Client: A phenylalanine sits in an alanine-rich loop of my target, a DUF6160 domain-containing protein from Marinobacteraceae.

The target sequence: MKGLKKIALATAVAAMPFAAHADLKALDDTAMGNVTGQAGVTIELETQVSIGTFTYTDEGSFNVNDIVLGGSGVAGGPGTNLLDDLYIDIDVEADGDAVIHVGSISGAPIDWGMTAGSMELVAADGSESTTLVSNLSGWGNLGQLDIRVDTATDELQLDVLFNVVDMDFDVEFLGVGIRDMAIYGAGYIAAPSAATAFAYADVHVYKGDGLGASTMTDVLRIDIADISMDVSIGAIEIGGTSIGSIAMQNLTISDTTLAVYGHD

The starting nanobody: QVQLQESGGGLVQPGGSLRLSCTASESIPNLLAEGWYRQISGKERELVARIRVRIGYADYSDSVKGRFTITRDNTKNTVYLQMNSLKRGDTAVYYCNAQYFTLSGDQDIWGQGTQVTVSS

Computed backbone of the complex, before any changes:
Amino acid sequence: MKGLKKIALATAVAAMPFAAHADLKALDDTAMGNVTGQAGVTIELETQVSIGTFTYTDEGSFNVNDIVLGGSGVAGGPGTNLLDDLYIDIDVEADGDAVIHVGSISGAPIDWGMTAGSMELVAADGSESTTLVSNLSGWGNLGQLDIRVDTATDELQLDVLFNVVDMDFDVEFLGVGIRDMAIYGAGYIAAPSAATAFAYADVHVYKGDGLGASTMTDVLRIDIADISMDVSIGAIEIGGTSIGSIAMQNLTISDTTLAVYGHD
Amino acid sequence: QVQLQESGGGLVQPGGSLRLSCTASESIPNLLAEGWYRQISGKERELVARIRVRIGYADYSDSVKGRFTITRDNTKNTVYLQMNSLKRGDTAVYYCNAQYFTLSGDQDIWGQGTQVTVSS
Repeated sequence: MKGLKKIALATAVAAMPFAAHADLKALDDTAMGNVTGQAGVTIELETQVSIGTFTYTDEGSFNVNDIVLGGSGVAGGPGTNLLDDLYIDIDVEADGDAVIHVGSISGAPIDWGMTAGSMELVAADGSESTTLVSNLSGWGNLGQLDIRVDTATDELQLDVLFNVVDMDFDVEFLGVGIRDMAIYGAGYIAAPSAATAFAYADVHVYKGDGLGASTMTDVLRIDIADISMDVSIGAIEIGGTSIGSIAMQNLTISDTTLAVYGHD
Repeated sequence: QVQLQESGGGLVQPGGSLRLSCTASESIPNLLAEGWYRQISGKERELVARIRVRIGYADYSDSVKGRFTITRDNTKNTVYLQMNSLKRGDTAVYYCNAQYFTLSGDQDIWGQGTQVTVSS
């Protein structure tokens, strides 16, 4: 199994520890056997996840503290604290492609919420730290998430319909507050409607060469085939006082390629 | 209002083939899937084939798997159902469906239906 196909299957398997911390309907051994390549599998999921500290370490560290992910109620939205009403279909097609679909059991939007207490940089010896972000809280909706691992091209394809209804956070080290950030579909600000209420993103991930004159090989490539959205920020606060708002209408990102690799 | 127009139904002998077409009158925002359902006389409407339009994943009922193929032409807002090796049991009214997503959740648009009759 190619590396991207293994990553997609490992993503489904890696979700099993979170199921042990949530009220997940049990899968029998036959269903798990079928995930490995014989028939499709459906996972229905209800969960709330808490992470005390997430740490990325290079020489120093980047920490995200007090993470909660669940339904929109986690961040004061209209739903419960439980991320629920979703199913995950996992299929392997005749050509060996893996297809993963996340959808709504009821057909209603899947509301989500998240909070984080802080995001900080810490020196290698622990003597210095800077808080970048604090008091992150936001909620929104997922319309769908589709993932394909294409075995002919060795490519991960991601397609998502989503929105962000309300997100607030502080850029702590600058004393700046971001209030009522929202992300909707293109055209929503000009003409709000149920149909324009969703943004979408279409992203492809694969291995390739560096860009242009770069001599790098076998790096992570990310193609942004299509992103379409409206973005707004209700208030930017400095010293507790609003200095204004931002609107970005018809934000479109296409034909965009990133090459991502480590450096020494 | 977006409308779905089916065509391609008709009378065919057992073992024959038909190709159904369904064209949307305009682009459907947040389109998730398009598909074909059928209503056999005296029975409830049932799924025949469905395609998730963004990633091209097709799903088929067991009774048609291997005989029917669903495809989509994104430039024409048209979905096709190629029906091969037709059987008398495939006789039904075939309905086109489009599924799209809004804040009100999943929404469906239905065609008026096209008759397929398989008889000798």

Consultant: That is the target's F198, numbering sequentially along each chain. The binder's CDR3 meets that loop, CDR2 lies across strands rich in charged residues, and CDR1 touches both regions. All structures and outcomes here are computer predictions, untested by experiment.

Client: Does Q99→R in CDR3 reduce the binder's predicted hold on the target?

Consultant: Yes, the predicted hold is reduced, and the running best stays. Q99 makes no lasting target contact, yet with arginine no reliable binding arrangement emerges. The contacts do not explain why.

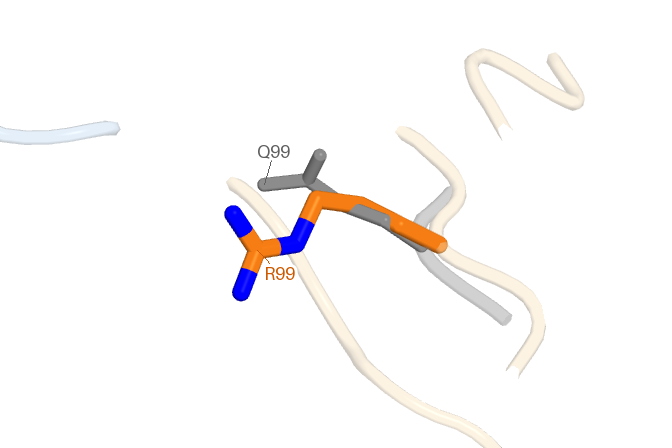
Q99→R, with no target residue near enough to draw; close-ups show old side chains in gray, new ones in orange and target residues in blue. Only one of the repeated predictions is pictured each time, with dashes for its possible hydrogen bonds; a bond that most other predictions lack is treated as absent in the text.

Client: Does the D106→E variant, also in CDR3, outperform the running best?

Consultant: Yes, it is predicted to, and it becomes the running best. Both acids rest against target G107 and share a backbone hydrogen bond with it. Nearby, binder F101 trades target A108 for L161, so the longer side chain may help by resettling the loop.

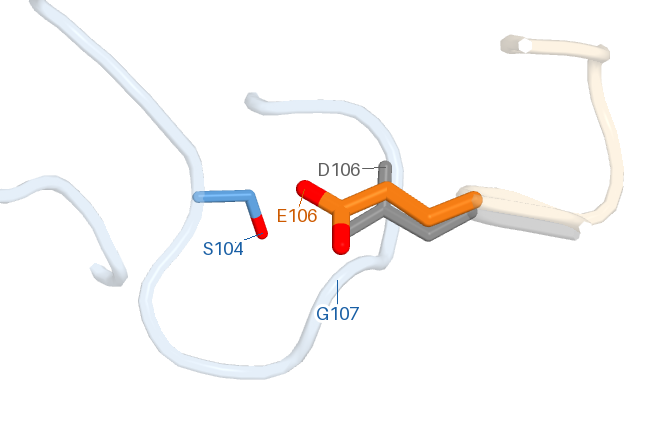
D106→E beside target S104 and G107.

Client: Which is predicted to bind more tightly, the F101→M variant or the running best?

Consultant: The variant, by prediction, so we keep it. Methionine retains the ring's contacts with target P109, G143 and F198, though not L161. Binder P29 and N30 gain contacts with the alanine-rich loop, while binder L103 lets go of target A194. A flexible, nonpolar chain may fit here more easily than a rigid ring.

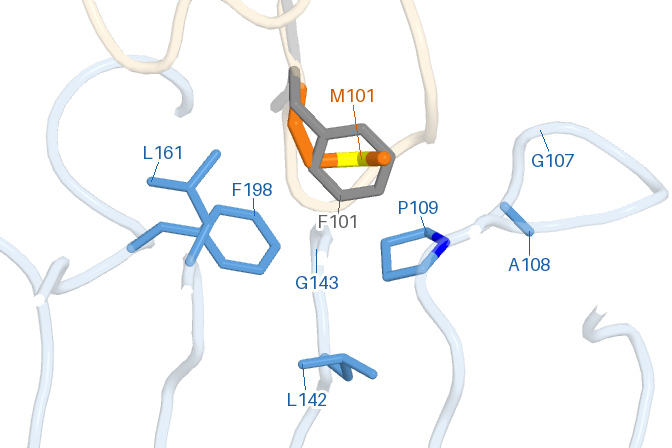
F101→M among target P109, G143, L161 and F198.

Client: Would I55→D in CDR2, together with M101→W, be expected to raise or lower binding?

Consultant: The pair is predicted to lower it, so neither stays. I55 lies against target D146 and hydrogen-bonds through its backbone to R148; aspartate holds neither. Tryptophan leaves target G143 and reaches N141, A194 and A197 as the binder docks differently. Repulsion from D146 or crowding by the larger ring could be responsible.

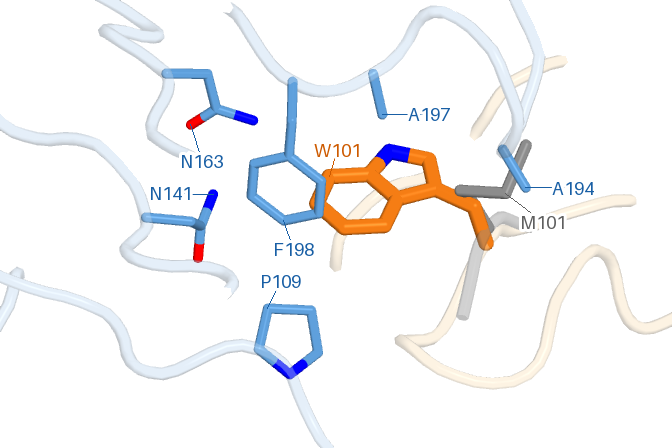
M101→W near target P109, N141 and F198, with the old binder laid onto the new pose.

Client: What consequence does P29→L in CDR1, paired with M101→K, have for binding?

Consultant: Predicted binding becomes weaker, and we drop both. Leucine keeps proline's contact with target A195 and adds T196. Lysine hydrogen-bonds to the backbone of target G107 and G143 but loses P109. Placing a charge in nonpolar surroundings may cost more than those bonds return, though the leucine could also contribute.

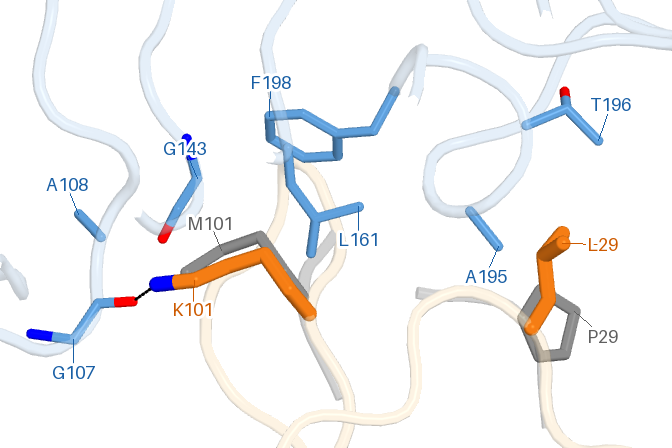
M101→K and P29→L near target G107, G143, A195 and T196.

Client: Is M101→A expected to loosen the hold?

Consultant: Yes, the modelled hold is looser, so methionine stays. Alanine touches only target F198, giving up P109 and G143. Binder N30 gains a hydrogen bond to the backbone of target A194, but that apparently cannot make up for the vacated space.

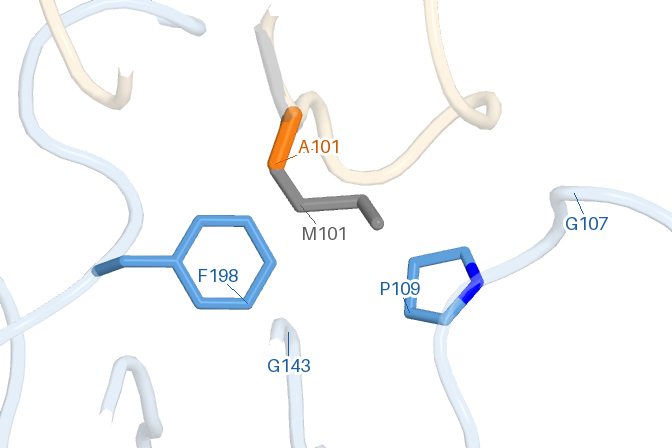
M101→A near target P109, G143 and F198.

Client: Is the T102→R variant, next along CDR3, predicted to bind better than the running best?

Consultant: No, they are predicted to perform alike, and threonine stays. Arginine keeps the contact with target A194 and adds A195, but these alanines offer its charge no partner, which may be why little is gained.

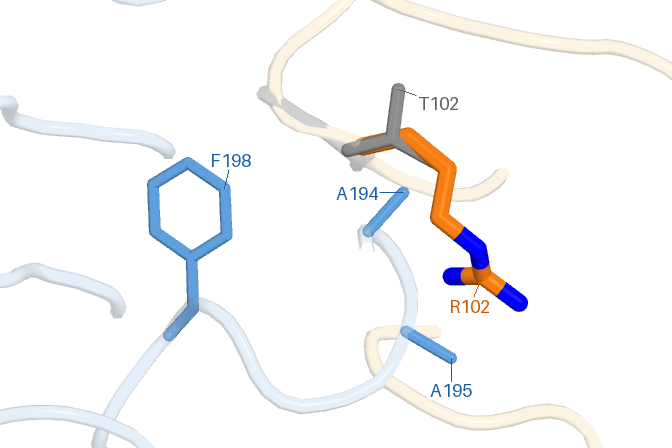
T102→R beside target A194, A195 and F198.

Client: Compare the running best with a variant carrying L32→F in CDR1 and R52→K in CDR2. Which is expected to bind more tightly?

Consultant: The running best, by a wide predicted margin. Phenylalanine sits against target Q144, as leucine does. R52 lies on target H101 and forms a salt bridge with D89; lysine hydrogen-bonds to H101 but loses the bridge. Arginine's reach may matter, although the bulkier ring at 32 is also a suspect.

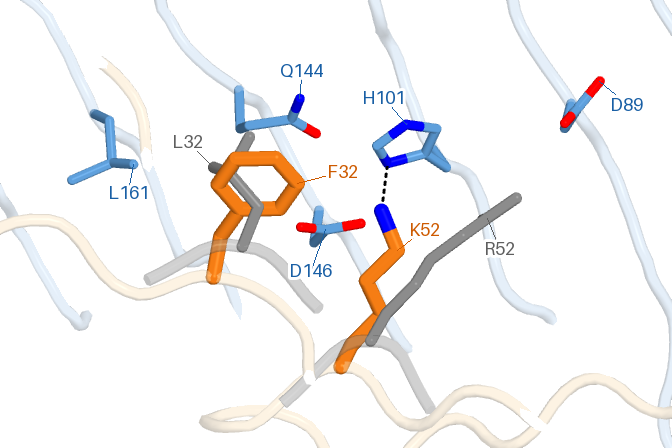
R52→K and L32→F near target D89, H101 and Q144.

Client: Would G56→P in CDR2, with L103→W in CDR3, be expected to raise or lower binding?

Consultant: They are predicted to raise it, and both join the running best. G56 only grazes target R148, whereas P56 takes over the backbone hydrogen bond from I55, which now nestles against target I147, R148 and Q157. L103 touches target A197 and F198; tryptophan leaves F198 and spreads over Y188, P192, S193, A194 and A197. Proline may steady CDR2, and the broad ring covers more surface, but this pairing cannot separate their effects.

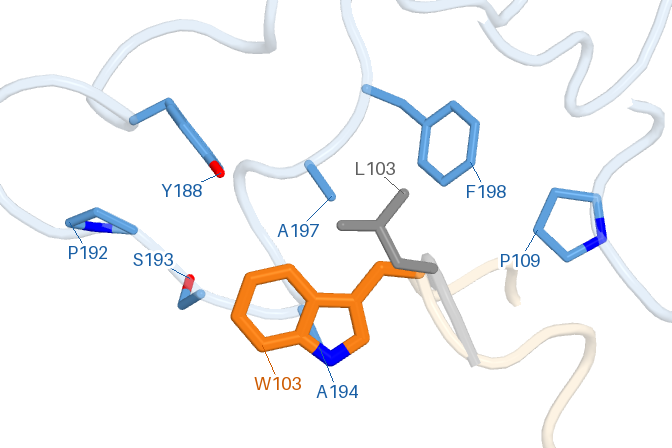
L103→W among target Y188, P192, S193, A194 and A197.

Client: What does P29→A with R52→S do to binding?

Consultant: Predicted binding becomes much weaker, so both are discarded. No dependable complex emerges to show new contacts. P29 normally touches target A195, and serine has neither the length nor the charge for R52's bridge to target D89. That loss is a plausible cause, but an unproven one.

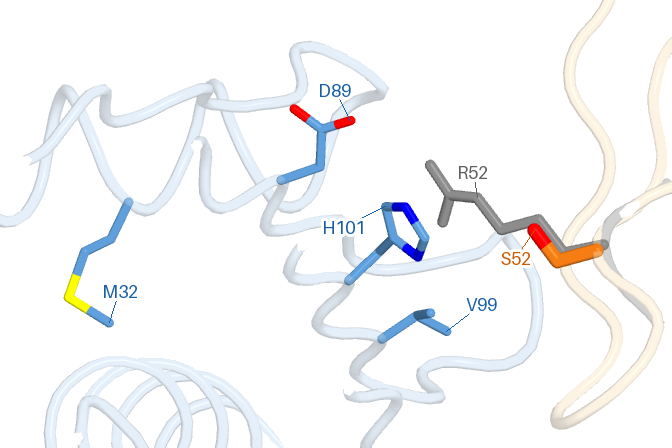
R52→S near target D89, V99 and H101.

Client: Does L32→P alone weaken the modelled hold?

Consultant: Yes, the computed hold falls sharply, and leucine stays. Proline loses the contact with target Q144, the binder shifts, and R52 parts from target D89. With its constrained backbone and no amide hydrogen, proline may distort CDR1 as well as removing leucine's packing.

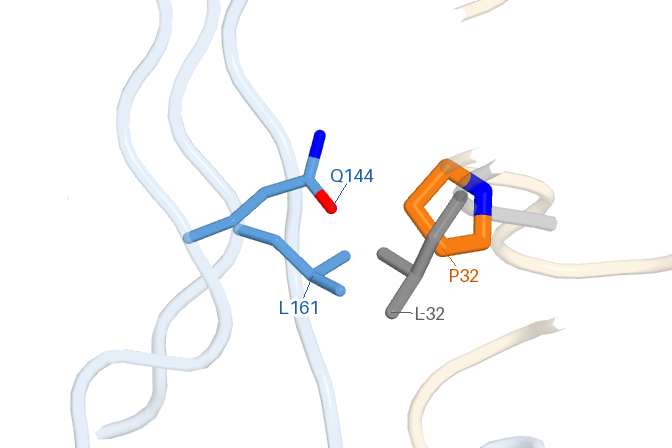
L32→P near target Q144 and L161.

Client: Does L32→P combined with I55→L outperform the running best?

Consultant: No, it is predicted to underperform badly, and we keep neither. Proline only brushes target Q144 and L161. Leucine retains most of isoleucine's contacts, losing target L158. The binder shifts again, with R52 swapping target D89 for D146. Since L32→P is so damaging alone, this says little about I55→L.

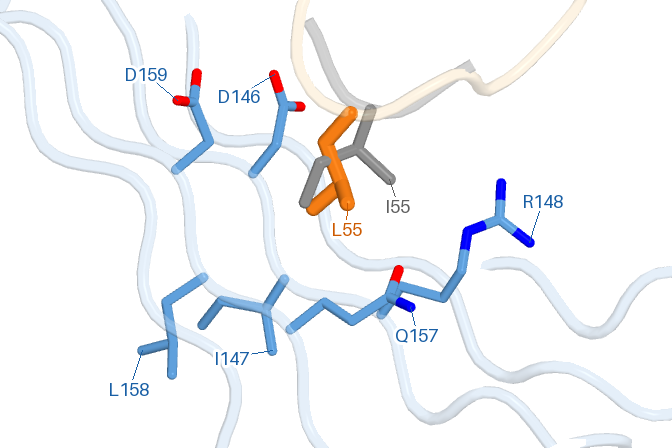
I55→L among target D146, R148, Q157, L158 and D159.

Client: Which is predicted to bind more tightly, the running best or a variant with Y57→G in CDR2 and W103→D?

Consultant: The running best, by far, in the predictions. Y57 covers target D91, E93 and V99, and glycine loses them all. Aspartate at 103 keeps only target A194 and A197. The bridge from R52 to target D89 also disappears.

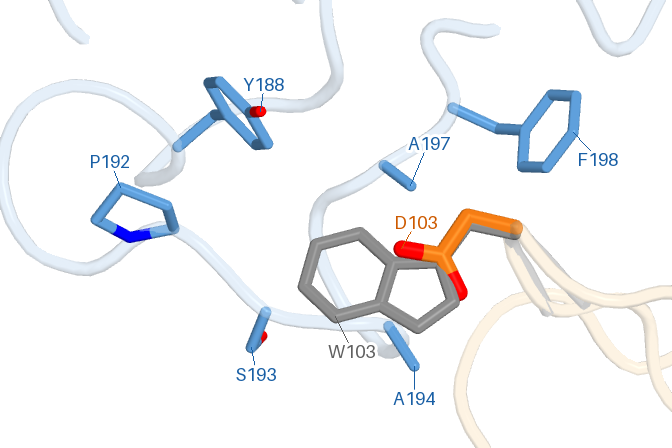
W103→D near target Y188, P192, A194 and A197.

Client: Would W103→D by itself be expected to raise or lower binding?

Consultant: Neither; predicted binding is about the same, so tryptophan stays. Aspartate again gives up target Y188, P192 and S193, yet at no evident cost. That points to Y57→G as the cause of the previous loss. It also suggests that G56→P contributes to the earlier gain, though no variant tests it alone.

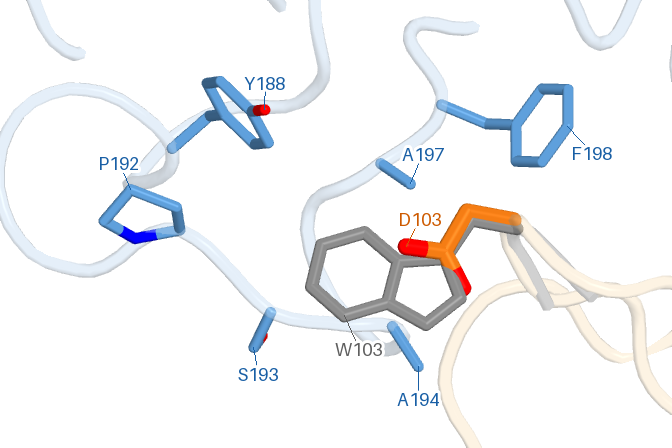
W103→D as a single change, beside target Y188, S193, A194 and A197.

Client: What consequence does I55→Y have for binding?

Consultant: Modelled binding becomes far weaker, and isoleucine stays. Tyrosine keeps target D146 and Q157 and hydrogen-bonds to the backbone of L158, but loses I147, R148 and D159 as the binder shifts. The ring is probably too bulky to lie closely against these strands.

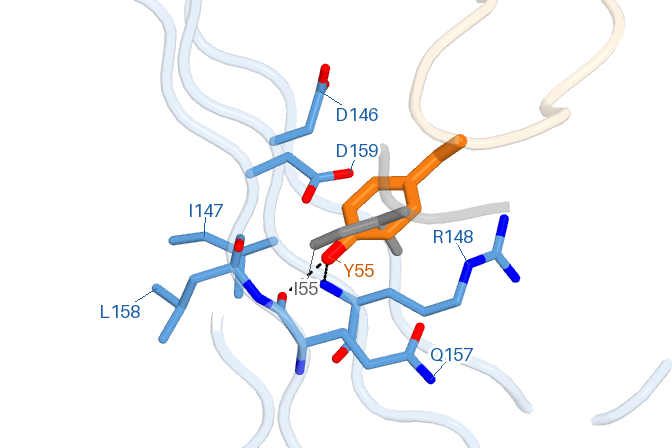
I55→Y among target D146, I147, R148, Q157, L158 and D159.

Client: Does L32→N together with R54→Y in CDR2 reduce the computed hold?

Consultant: Yes, the predicted hold is greatly reduced, so neither is kept. Asparagine still touches target Q144. Tyrosine rests on target D159 and Y200 but, being uncharged, cannot replace R54's salt bridge with D159. Either that loss or the more polar residue at 32 could account for it.

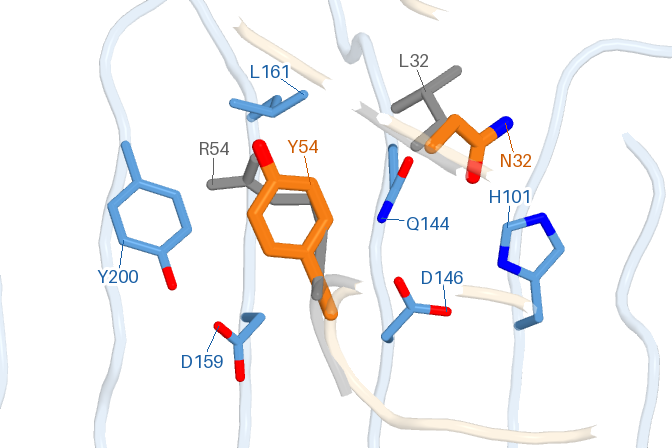
R54→Y and L32→N near target Q144, D159 and Y200.

Client: Which design is best overall?

Consultant: The one carrying G56→P, F101→M, L103→W and D106→E. It is predicted to bind far better than the start, with a confidently modelled interface.

Its sequence: QVQLQESGGGLVQPGGSLRLSCTASESIPNLLAEGWYRQISGKERELVARIRVRIPYADYSDSVKGRFTITRDNTKNTVYLQMNSLKRGDTAVYYCNAQYMTWSGEQDIWGQGTQVTVSS

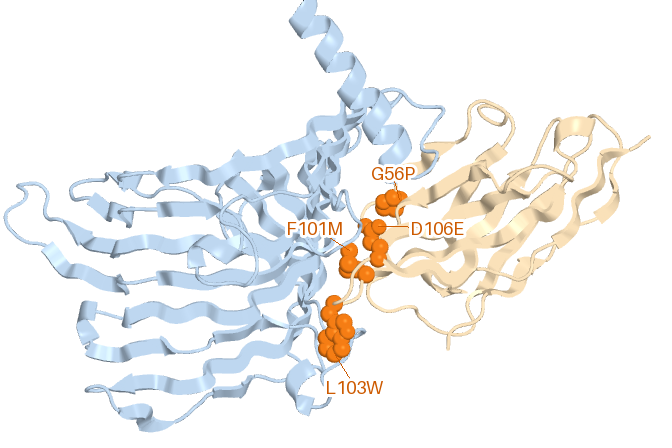
The final complex, with the target pale blue, the binder pale orange and side chains that differ from the start as orange spheres.

Client: So what does this target want from a binder?

Consultant: Along the target's strands, the predictions favor a compact hydrophobic residue at binder position 55, tyrosine at 57 over target D91, E93 and V99, and leucine at 32 against target Q144. They also favor arginines at 52 and 54, facing target D89 and D159, and proline at 56, although those positions only ever change alongside others.

In CDR3, they favor a flexible, medium-sized nonpolar chain at 101, between target G143 and F198, and glutamate over aspartate at 106. Positions 102 and 103 look tolerant, and extra contacts there bring no clear gain.

They argue against proline at 32, a bulky ring at 55, alanine at 101, arginine at 99 and, by inference, glycine at 57.